Side-chain replacements in a minibinder for a Listeria DUF4065 protein

The binder covers a broad surface of its target, the DUF4065 domain-containing protein from Listeria. This surface combines helices, strands and loops, with exposed hydrophobic side chains set among charged ones. The binder has 94 residues and meets it with two helices and their connecting loop.

Target sequence: MSTPYNPVCVANYIVDYVNKKDKKINNLKLQKILYFIQARKLVESDKPMFSGEIQKWKLGPVSPDVYHTFKMYGSKDINDTEPVLVSSDNPDAIFSGYEIHHFNADTDITNPIDRKLIEDTVDKLVDENPFDLVEITHQHEIWKVDEDKINNGGYNISYTNDEIKDFFTKSGEDAQIWL

Starting binder sequence: QKEKKEEELEKLIKELYQLMKLIKLVIDRLIKFKENKKEEKKEGGGGDPRAAQLRAEEEEWDPSFEEQLIQLLKELIKKLPKVVEKIIKLMESQ

Computed backbone of the complex, before any changes:
Amino acid sequence: MSTPYNPVCVANYIVDYVNKKDKKINNLKLQKILYFIQARKLVESDKPMFSGEIQKWKLGPVSPDVYHTFKMYGSKDINDTEPVLVSSDNPDAIFSGYEIHHFNADTDITNPIDRKLIEDTVDKLVDENPFDLVEITHQHEIWKVDEDKINNGGYNISYTNDEIKDFFTKSGEDAQIWL
Amino acid sequence: QKEKKEEELEKLIKELYQLMKLIKLVIDRLIKFKENKKEEKKEGGGGDPRAAQLRAEEEEWDPSFEEQLIQLLKELIKKLPKVVEKIIKLMESQ
């Protein structure tokens, strides 16, 4: 069984890929593309692409870890990958308590099948308006079921992987916009 | 014994560089955050009308982002003298 990747490593892969293609991506679009990548992986292989949660926000699905990593960009386009601060309990890291992990595509996303899935999904979605992607996610029953809670200040409402897999499998091509 | 001191010195210098890199990273994020926030104010909410909802949601979910970075920076800066003092002490014992 493959271990899911760190969501920030997947996000950095996307940012690096998009920038190398001279395309633009802000945090909002990044969140929607991450969601569809997770959904695609769950549908196609019954395994998540990345670990951690995806939460239900007013503007659709969000990975909080990725959101906070790129928050300094605000609504601006993300123009570089962001190092990940890794907590270090390693005795060799005596004074910092943290280690900096710089993105490396070859070591961070090791499976070439996973890389192709990410790239193919990005290629399909990167030119979409991020607010149009938000509108699409609002139409999904798995977001709608919690809409009242979300709009009334609900907090820490997450998708489950089974919820995502079951919805996208049942909905087929109507929801699988990466096709 | 001399070899052990040289190895320990190399480790301390590497940790100093790591600490300096962490400090730079936090400062760069603070600068970028403040610059982007200033530019958003100048735009006056122009562009896509749904952008205002995005900014409101971002403020609602993490109002303490800048404060957290400043606190982390303070913690990192407090470690600088400790690392430097250990390096100096080890060099003086050679």

Everything said here about binding, structures and outcomes alike, comes from computational prediction and has not been measured. Each variant is built on and compared with the best design so far, called the working design. Target residues are identified as such; all others belong to the binder.

1. Leu54Lys, Phe65Glu and Leu72Asn alter the second helix. Leu54 rests on target Leu28 and Leu59, Phe65 lies against target Lys71 and Met72, and Leu72 grazes target Leu85 and Tyr98. Predicted affinity decreases sharply, and no reliable binding arrangement emerges. Making three hydrophobic side chains polar probably removes too much nonpolar packing.

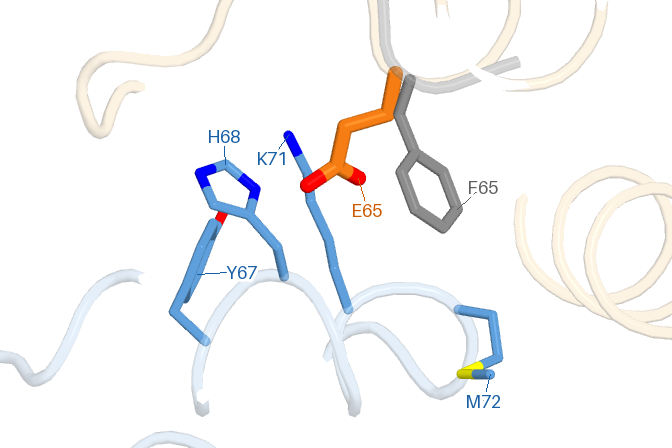
Phe65Glu near target Tyr67, His68, Lys71 and Met72, with the old side chain gray, the new one orange and target residues blue. In every panel, a dashed line is a polar contact in that particular model; the text follows the consensus of the predictions, so the two can differ.

2. Lys32Glu, Asp48Tyr and Ala51Lys come next. Lys32, in the first helix, touches target Met72 and hydrogen-bonds to target Tyr73; Asp48 in the loop contacts target Phe131, which Ala51 only brushes. The combination is predicted to be severely damaging. The binder cannot be placed with confidence, so there are no new contacts to explain why.

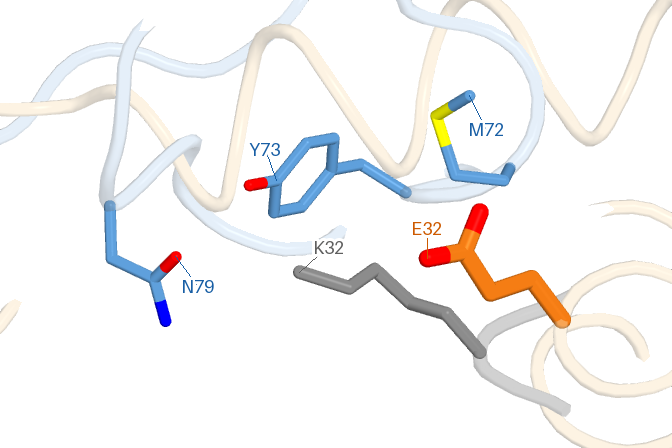
Lys32Glu, superimposed on the working design, near target Met72, Tyr73 and Asn79.

3. This variant combines Gln18Lys, Phe33Val and Arg50Gly. Gln18 scarcely reaches target Ile100, while Phe33 covers target Met72. Arg50, early in the second helix, packs against target Phe131, bonds to its backbone and forms a salt bridge with target Asp132. The modelled interface deteriorates greatly, leaving no dependable pose. Glycine can supply neither the reach nor the charge of arginine, and valine offers less surface than phenylalanine; either loss could contribute.

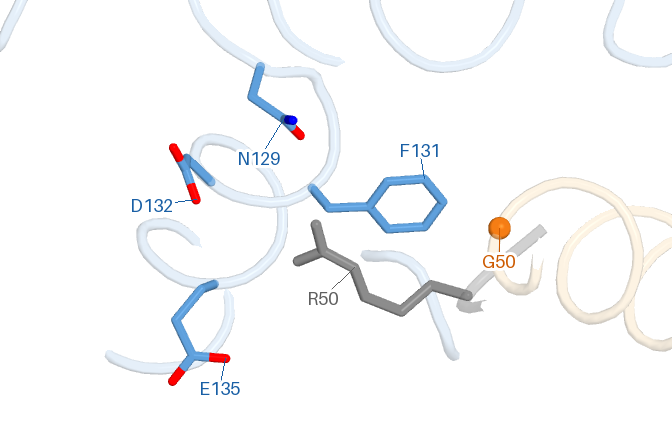
Arg50Gly beside target Asn129, Phe131, Asp132 and Glu135.

4. Lys32Gly removes the side chain meeting target Met72 and Tyr73. It accompanies Glu57Gly, which faces target Lys58 and Leu59, and Glu58Asp, which faces target Tyr67 and Lys71. There is a large decrease in predicted affinity, with the binder's position left uncertain. Besides deleting contacts, the glycines may destabilize both helices.

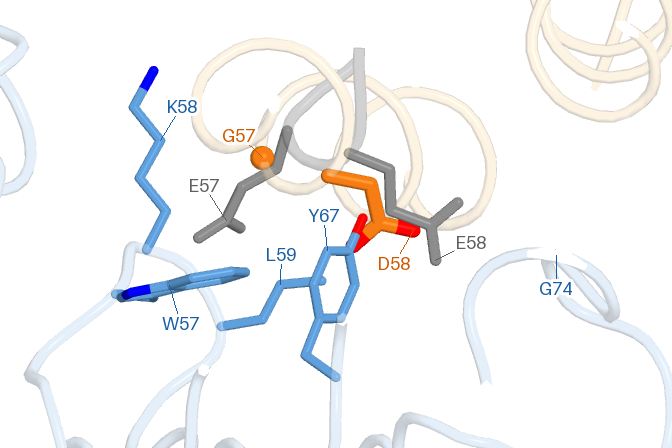
Glu58Asp and Glu57Gly near target Trp57, Lys58, Leu59, Tyr67 and Gly74.

5. Leu54Tyr enlarges the residue on target Leu28 and Leu59, while Val83Ala shrinks one on target Phe95. Predicted affinity increases, and this becomes the working design. Tyr54 keeps the leucine's partners, extends to target Ser75 and Phe131, and hydrogen-bonds to the backbone of target Leu28. Ala83 still meets target Phe95, and Glu58 gains a hydrogen bond to target Tyr67 and a salt bridge to target Lys71. Tyrosine's broad ring and polar tip plausibly suit this mixed site, although its effect is not isolated.

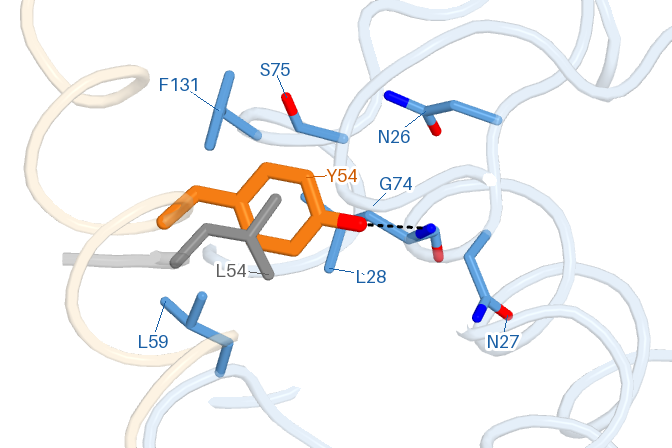
Leu54Tyr among target Asn26, Asn27, Leu28, Leu59, Ser75 and Phe131.

6. Asn36Leu is paired with Ala83Glu. Asn36 hydrogen-bonds to the backbone of target Met72 and touches target Tyr73 and Lys76; Ala83 sits against target Phe95. The modelled interface deteriorates. Leu36 still packs but cannot make the hydrogen bond, Glu83 finds no stable partner, and Leu12 also leaves target Phe95. A lost polar anchor and a charge beside an aromatic ring are both plausible causes.

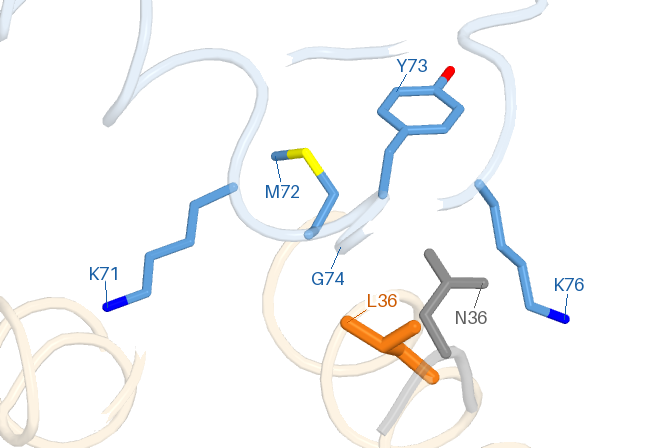
Asn36Leu beside target Lys71, Met72, Tyr73, Gly74 and Lys76.

7. Phe33Ile and Asn36Glu change neighbors of target Met72, and Arg50Asn shortens the residue that now pairs with target Asp132 and Glu135. Together they are predicted to be highly damaging, and the model settles on no convincing complex. Glutamate cannot donate a hydrogen bond to a backbone carbonyl, and asparagine cannot form salt bridges, so separate anchors may fail together.

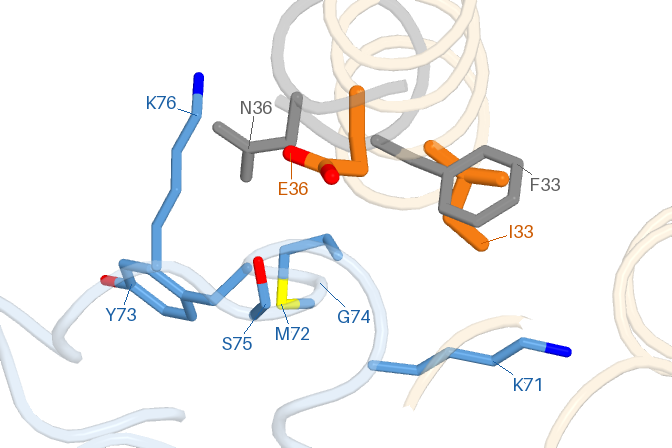
Asn36Glu and Phe33Ile along the target segment from Lys71 to Lys76.

8. The replacements are Glu15Lys, Phe33Leu and Trp61Phe. Glu15 bonds to the backbone of target Ile94 and touches target Phe95; Phe33 rests on target Lys71 and Met72; Trp61 contacts target Trp57, Leu59 and Tyr67. Predicted affinity decreases. Lys15 lies against target Asp92 and Phe95, Phe61 meets target Trp57 and Tyr155, and Leu33 hardly reaches the phenylalanine's partners. Thinner packing at position 33 may contribute, as may the loss of the Tyr54 hydrogen bond.

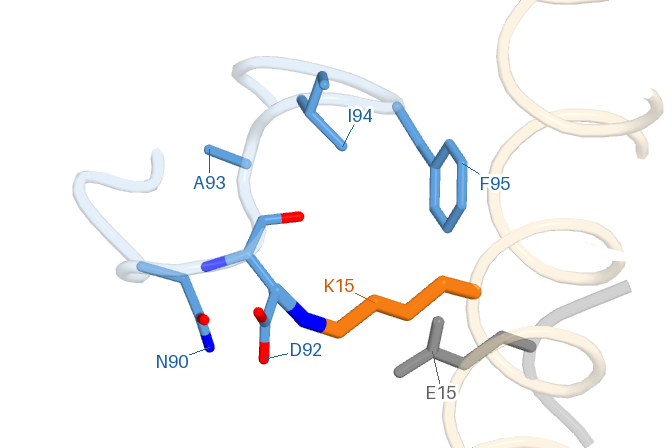
Glu15Lys near target Asn90, Asp92, Ala93, Ile94 and Phe95.

9. Gln18Lys, Lys21Glu and Leu22Gln cluster in the first helix. Gln18 has no persistent contact, Lys21 skims target Ile100, and Leu22 packs against target Leu85, Tyr98 and Ile100. The modelled interface improves, and all three enter the working design. Gln22 preserves the packing while hydrogen-bonding to target Ser96 and the backbone of target Tyr98. Lys18 pairs with target Glu99, Glu21 bonds to target His102, and Lys79 gains a bond to the backbone of target Ser96. The likely benefit is polar pairing added without sacrificing coverage of the strands.

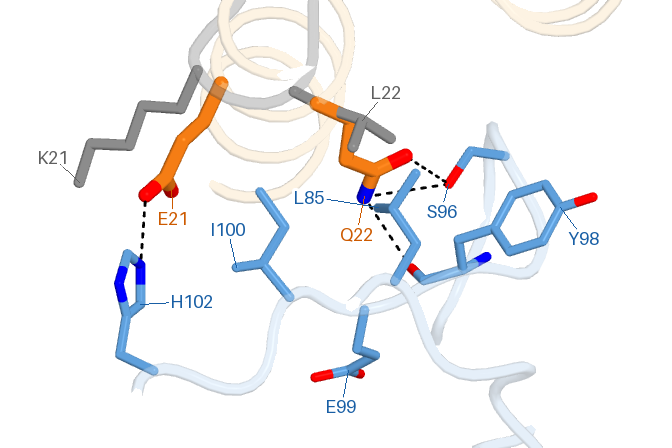
Leu22Gln and Lys21Glu facing target Leu85, Ser96, Tyr98, Glu99, Ile100 and His102.

10. Leu19Pro, Glu39Met and Glu58Tyr are introduced together. Leu19 lightly touches target Phe95 and Ser96, Glu39 pairs with target Lys76, and Glu58 bonds to target Tyr67 and Lys71. The set is predicted to be damaging. Pro19 packs on target Phe95, Met39 makes little contact, and Tyr58 keeps its packing but loses the salt bridge and the bond to target Tyr67. Proline may also distort the first helix, consistent with nearby Glu15 losing its hydrogen bond.

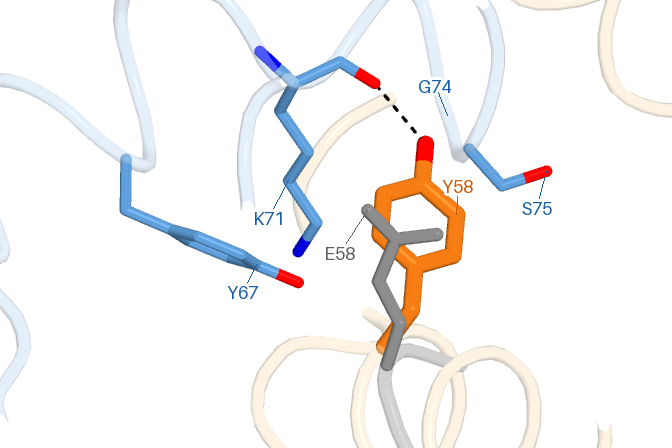
Glu58Tyr beside target Tyr67, Lys71, Gly74 and Ser75.

11. Glu15Gln and Glu58Gln neutralize the residues facing target Ile94 and Lys71, respectively, while Trp61Phe reduces the ring on target Trp57 and Tyr67. These changes are predicted to be tolerated, with no clear gain, and the working design stands. Gln15 bonds to the backbone of target Asp92, Gln58 keeps its backbone bond to target Lys71, and Phe61 retains its aromatic partners. The salt bridge at position 58 thus appears dispensable in this setting, as does that of Lys18, which also disappears.

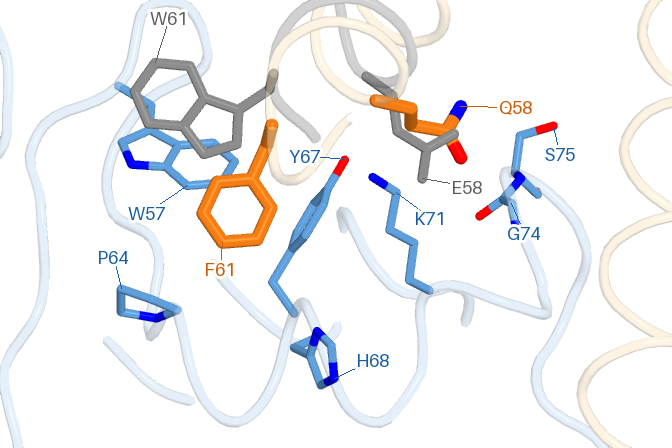
Glu58Gln and Trp61Phe near target Trp57, Pro64, Tyr67, His68 and Lys71.

12. Glu21Phe, Arg50His and Phe65Tyr each install an aromatic side chain. The outgoing residues contact target Ile100 and His102, target Phe131 and Asp132, and target Lys71 and Met72, respectively. Predicted affinity decreases steeply. All three keep their packing, but Phe21 loses the hydrogen bond and His50 the salt bridge. Shorter and mostly uncharged, histidine is probably a poor substitute for arginine, though the added hydroxyl of Tyr65 cannot be ruled out.

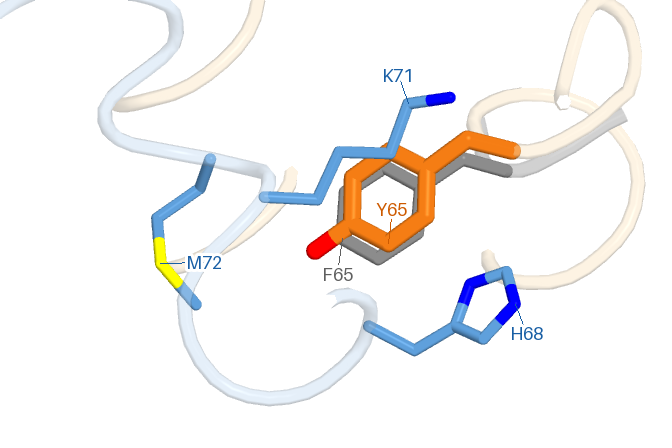
Phe65Tyr beside target His68, Lys71 and Met72.

13. Leu25Phe changes the residue on target Pro83, Leu85 and Ile100. Phe33Ile and Phe65Asn remove the rings next to target Met72. The modelled interface deteriorates substantially. Phe25 and Ile33 keep the same partners, whereas Asn65 leaves target Met72 and hydrogen-bonds to target His68. Reduced cover of the methionine may matter, and the larger Phe25 may disturb Lys18 and Glu21, which lose their polar contacts.

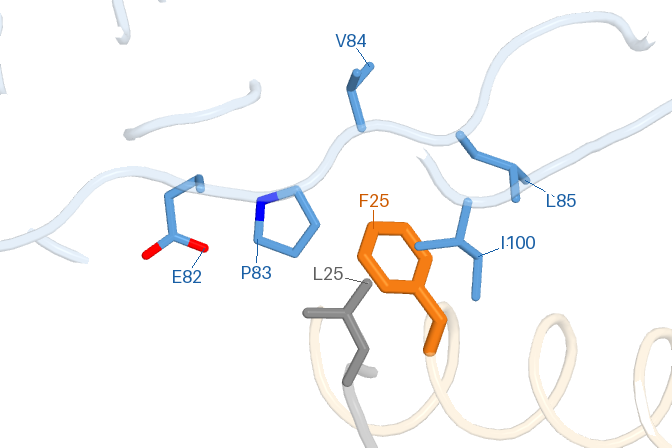
Leu25Phe near target Glu82, Pro83, Val84, Leu85 and Ile100.

14. Glu39Lys reverses the charge facing target Lys76, Arg50Asn removes the charge facing target Asp132, and Leu72Tyr enlarges the residue on target Tyr98. A large decrease in predicted affinity follows. Lys39 and Tyr72 make only glancing contacts, while Asn50 touches target Phe131 without a salt bridge. This again suggests that packing alone is insufficient at position 50, although repulsion between the lysines could add to the loss.

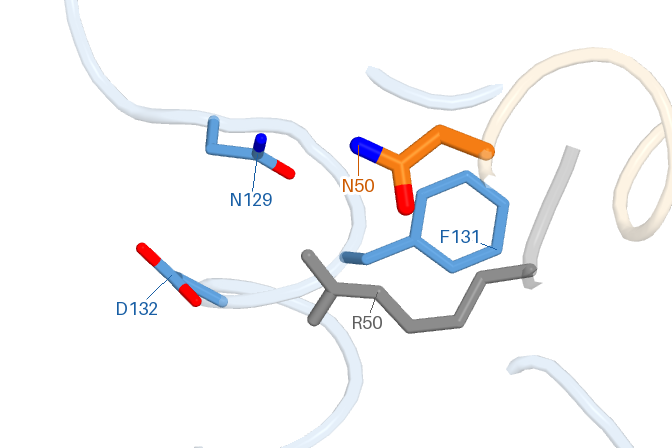
Arg50Asn beside target Asn129, Phe131 and Asp132.

15. This variant carries Arg29Tyr, Glu60Gln and Trp61Met. Arg29 touches target Met72, pairs with target Glu82 and bonds to the backbone of target Pro83. Glu60 barely reaches target Lys58, and Trp61 lies on target Trp57 and Tyr67. The changes are predicted to be damaging. Gln60 remains peripheral, Tyr29 keeps the backbone bond but loses the salt bridge, and Met61 leaves target Tyr67. Lys32 now pairs with target Glu82, apparently without making up for the missing arginine or ring.

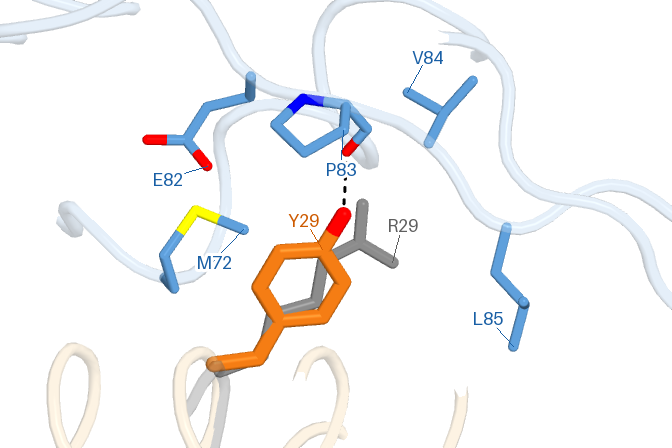
Arg29Tyr near target Met72, Glu82, Pro83, Val84 and Leu85.

16. Glu15Ile and Glu39Trp put hydrophobic residues in place of glutamates that bond to target Ile94 and Lys76, respectively. Predicted affinity is essentially unchanged, so neither is retained. Ile15 packs against target Asp92 and Ile94, and Trp39 against target Lys76. Both original bonds seem expendable, perhaps offset by this packing and by new salt bridges from Arg50 and Lys86 to target Glu135 and Asp92.

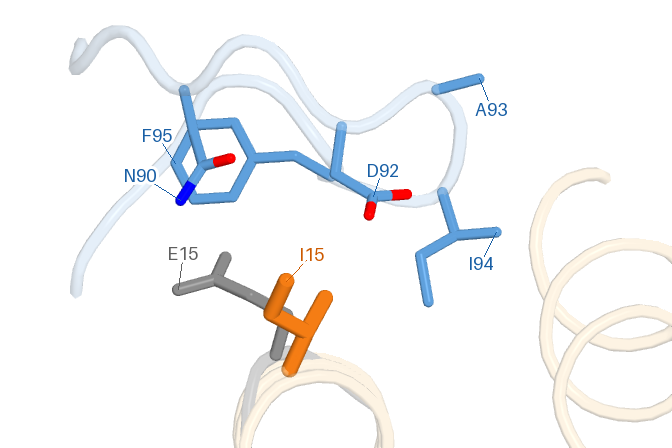
Glu15Ile near target Asn90, Asp92, Ala93, Ile94 and Phe95.

17. Glu58Ala truncates the residue spanning target Tyr67, Lys71 and Gly74. With it come Leu76Glu, on target Tyr98, and Lys86Gln, at the fringe of target Ile94 and Phe95. The modelled interface deteriorates. Ala58 touches only target Tyr67, Glu76 trades its packing for a hydrogen bond to target Ser96, and Gln86 remains marginal. Since glutamine was accommodated at position 58, lost packing is a likelier explanation than lost charge.

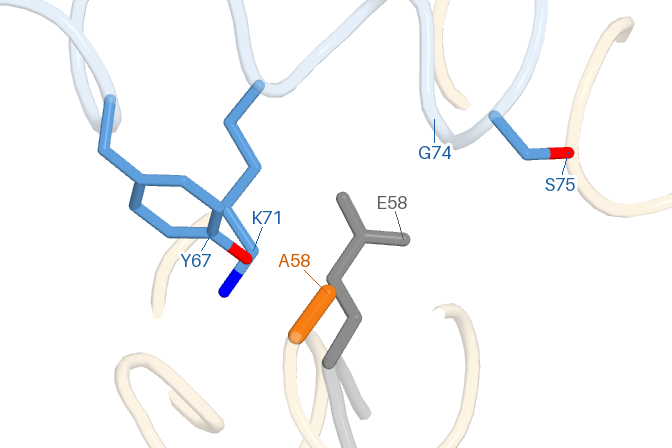
Glu58Ala beside target Tyr67, Lys71, Gly74 and Ser75.

18. Lys14Arg and Ser64Ile alter positions with no steady target contact, and Trp61His changes the ring on target Trp57 and Tyr67. The combination is predicted to be advantageous and is carried forward. His61 keeps both partners, while Arg14 and Ile64 remain clear of the target. Elsewhere, Arg50 pairs with target Glu135, Asp62 pairs with target Lys71, and Leu72 reaches target Leu85, though Glu58 loses some packing and Asp62 a hydrogen bond. The contacts do not clearly explain the gain.

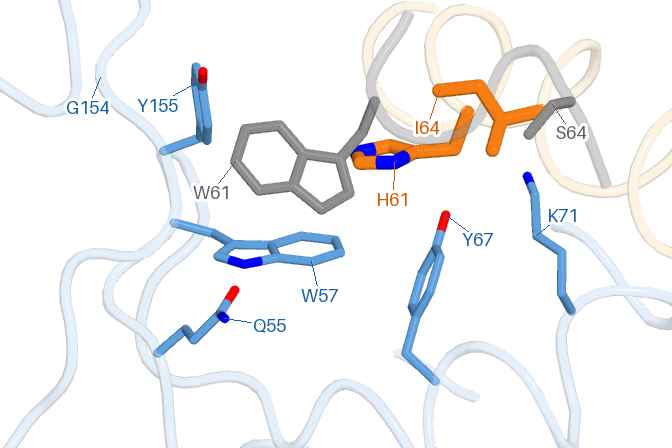
Trp61His and Ser64Ile near target Gln55, Trp57, Tyr67, Lys71 and Tyr155.

Variant 18 is the best design overall, combining Lys14Arg, Gln18Lys, Lys21Glu, Leu22Gln, Leu54Tyr, Trp61His, Ser64Ile and Val83Ala. Its interface is modelled with confidence, and its predicted affinity is far above that of the starting design.

Final binder sequence: QKEKKEEELEKLIRELYKLMEQIKLVIDRLIKFKENKKEEKKEGGGGDPRAAQYRAEEEEHDPIFEEQLIQLLKELIKKLPKAVEKIIKLMESQ

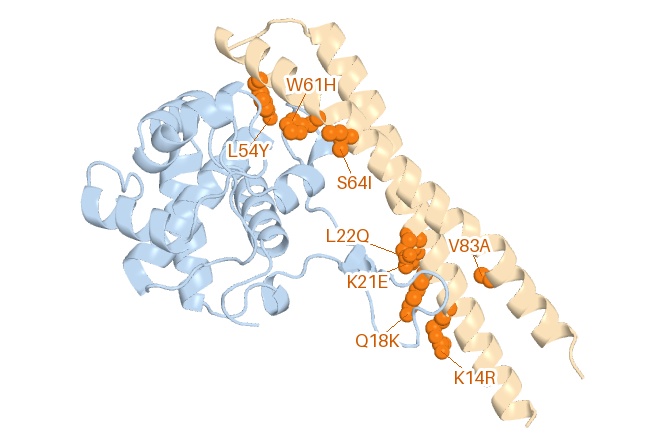
The final complex, with the target pale blue, the binder pale orange and side chains that differ from the start shown as orange spheres.

Because replacements come in groups, the preferences of individual positions are inferences. The predictions favor hydrophobic cover supported by well-placed polar groups. Target Met72 is best served by Phe33 and Phe65, with Lys32 and Asn36 hydrogen-bonding alongside. The target strands favor leucines at positions 25, 72 and 76, Arg29 opposite target Glu82, and Gln22, which both packs and hydrogen-bonds. On the second helix, Arg50 supplies a long positive side chain for target Asp132 and Glu135, and Tyr54 spans target Leu28, Leu59 and Phe131. Position 58 accepts glutamate or glutamine, position 61 suits a ring such as histidine against target Trp57 and Tyr67, and alanine suffices at position 83. Positions 15 and 39 allow more variety, and the contacts of Lys18 and Glu21 do not persist in the final model.

The predictions weigh against replacing Arg50, removing the rings beside target Met72, placing charges on hydrophobic patches, and putting glycine or proline into the helices.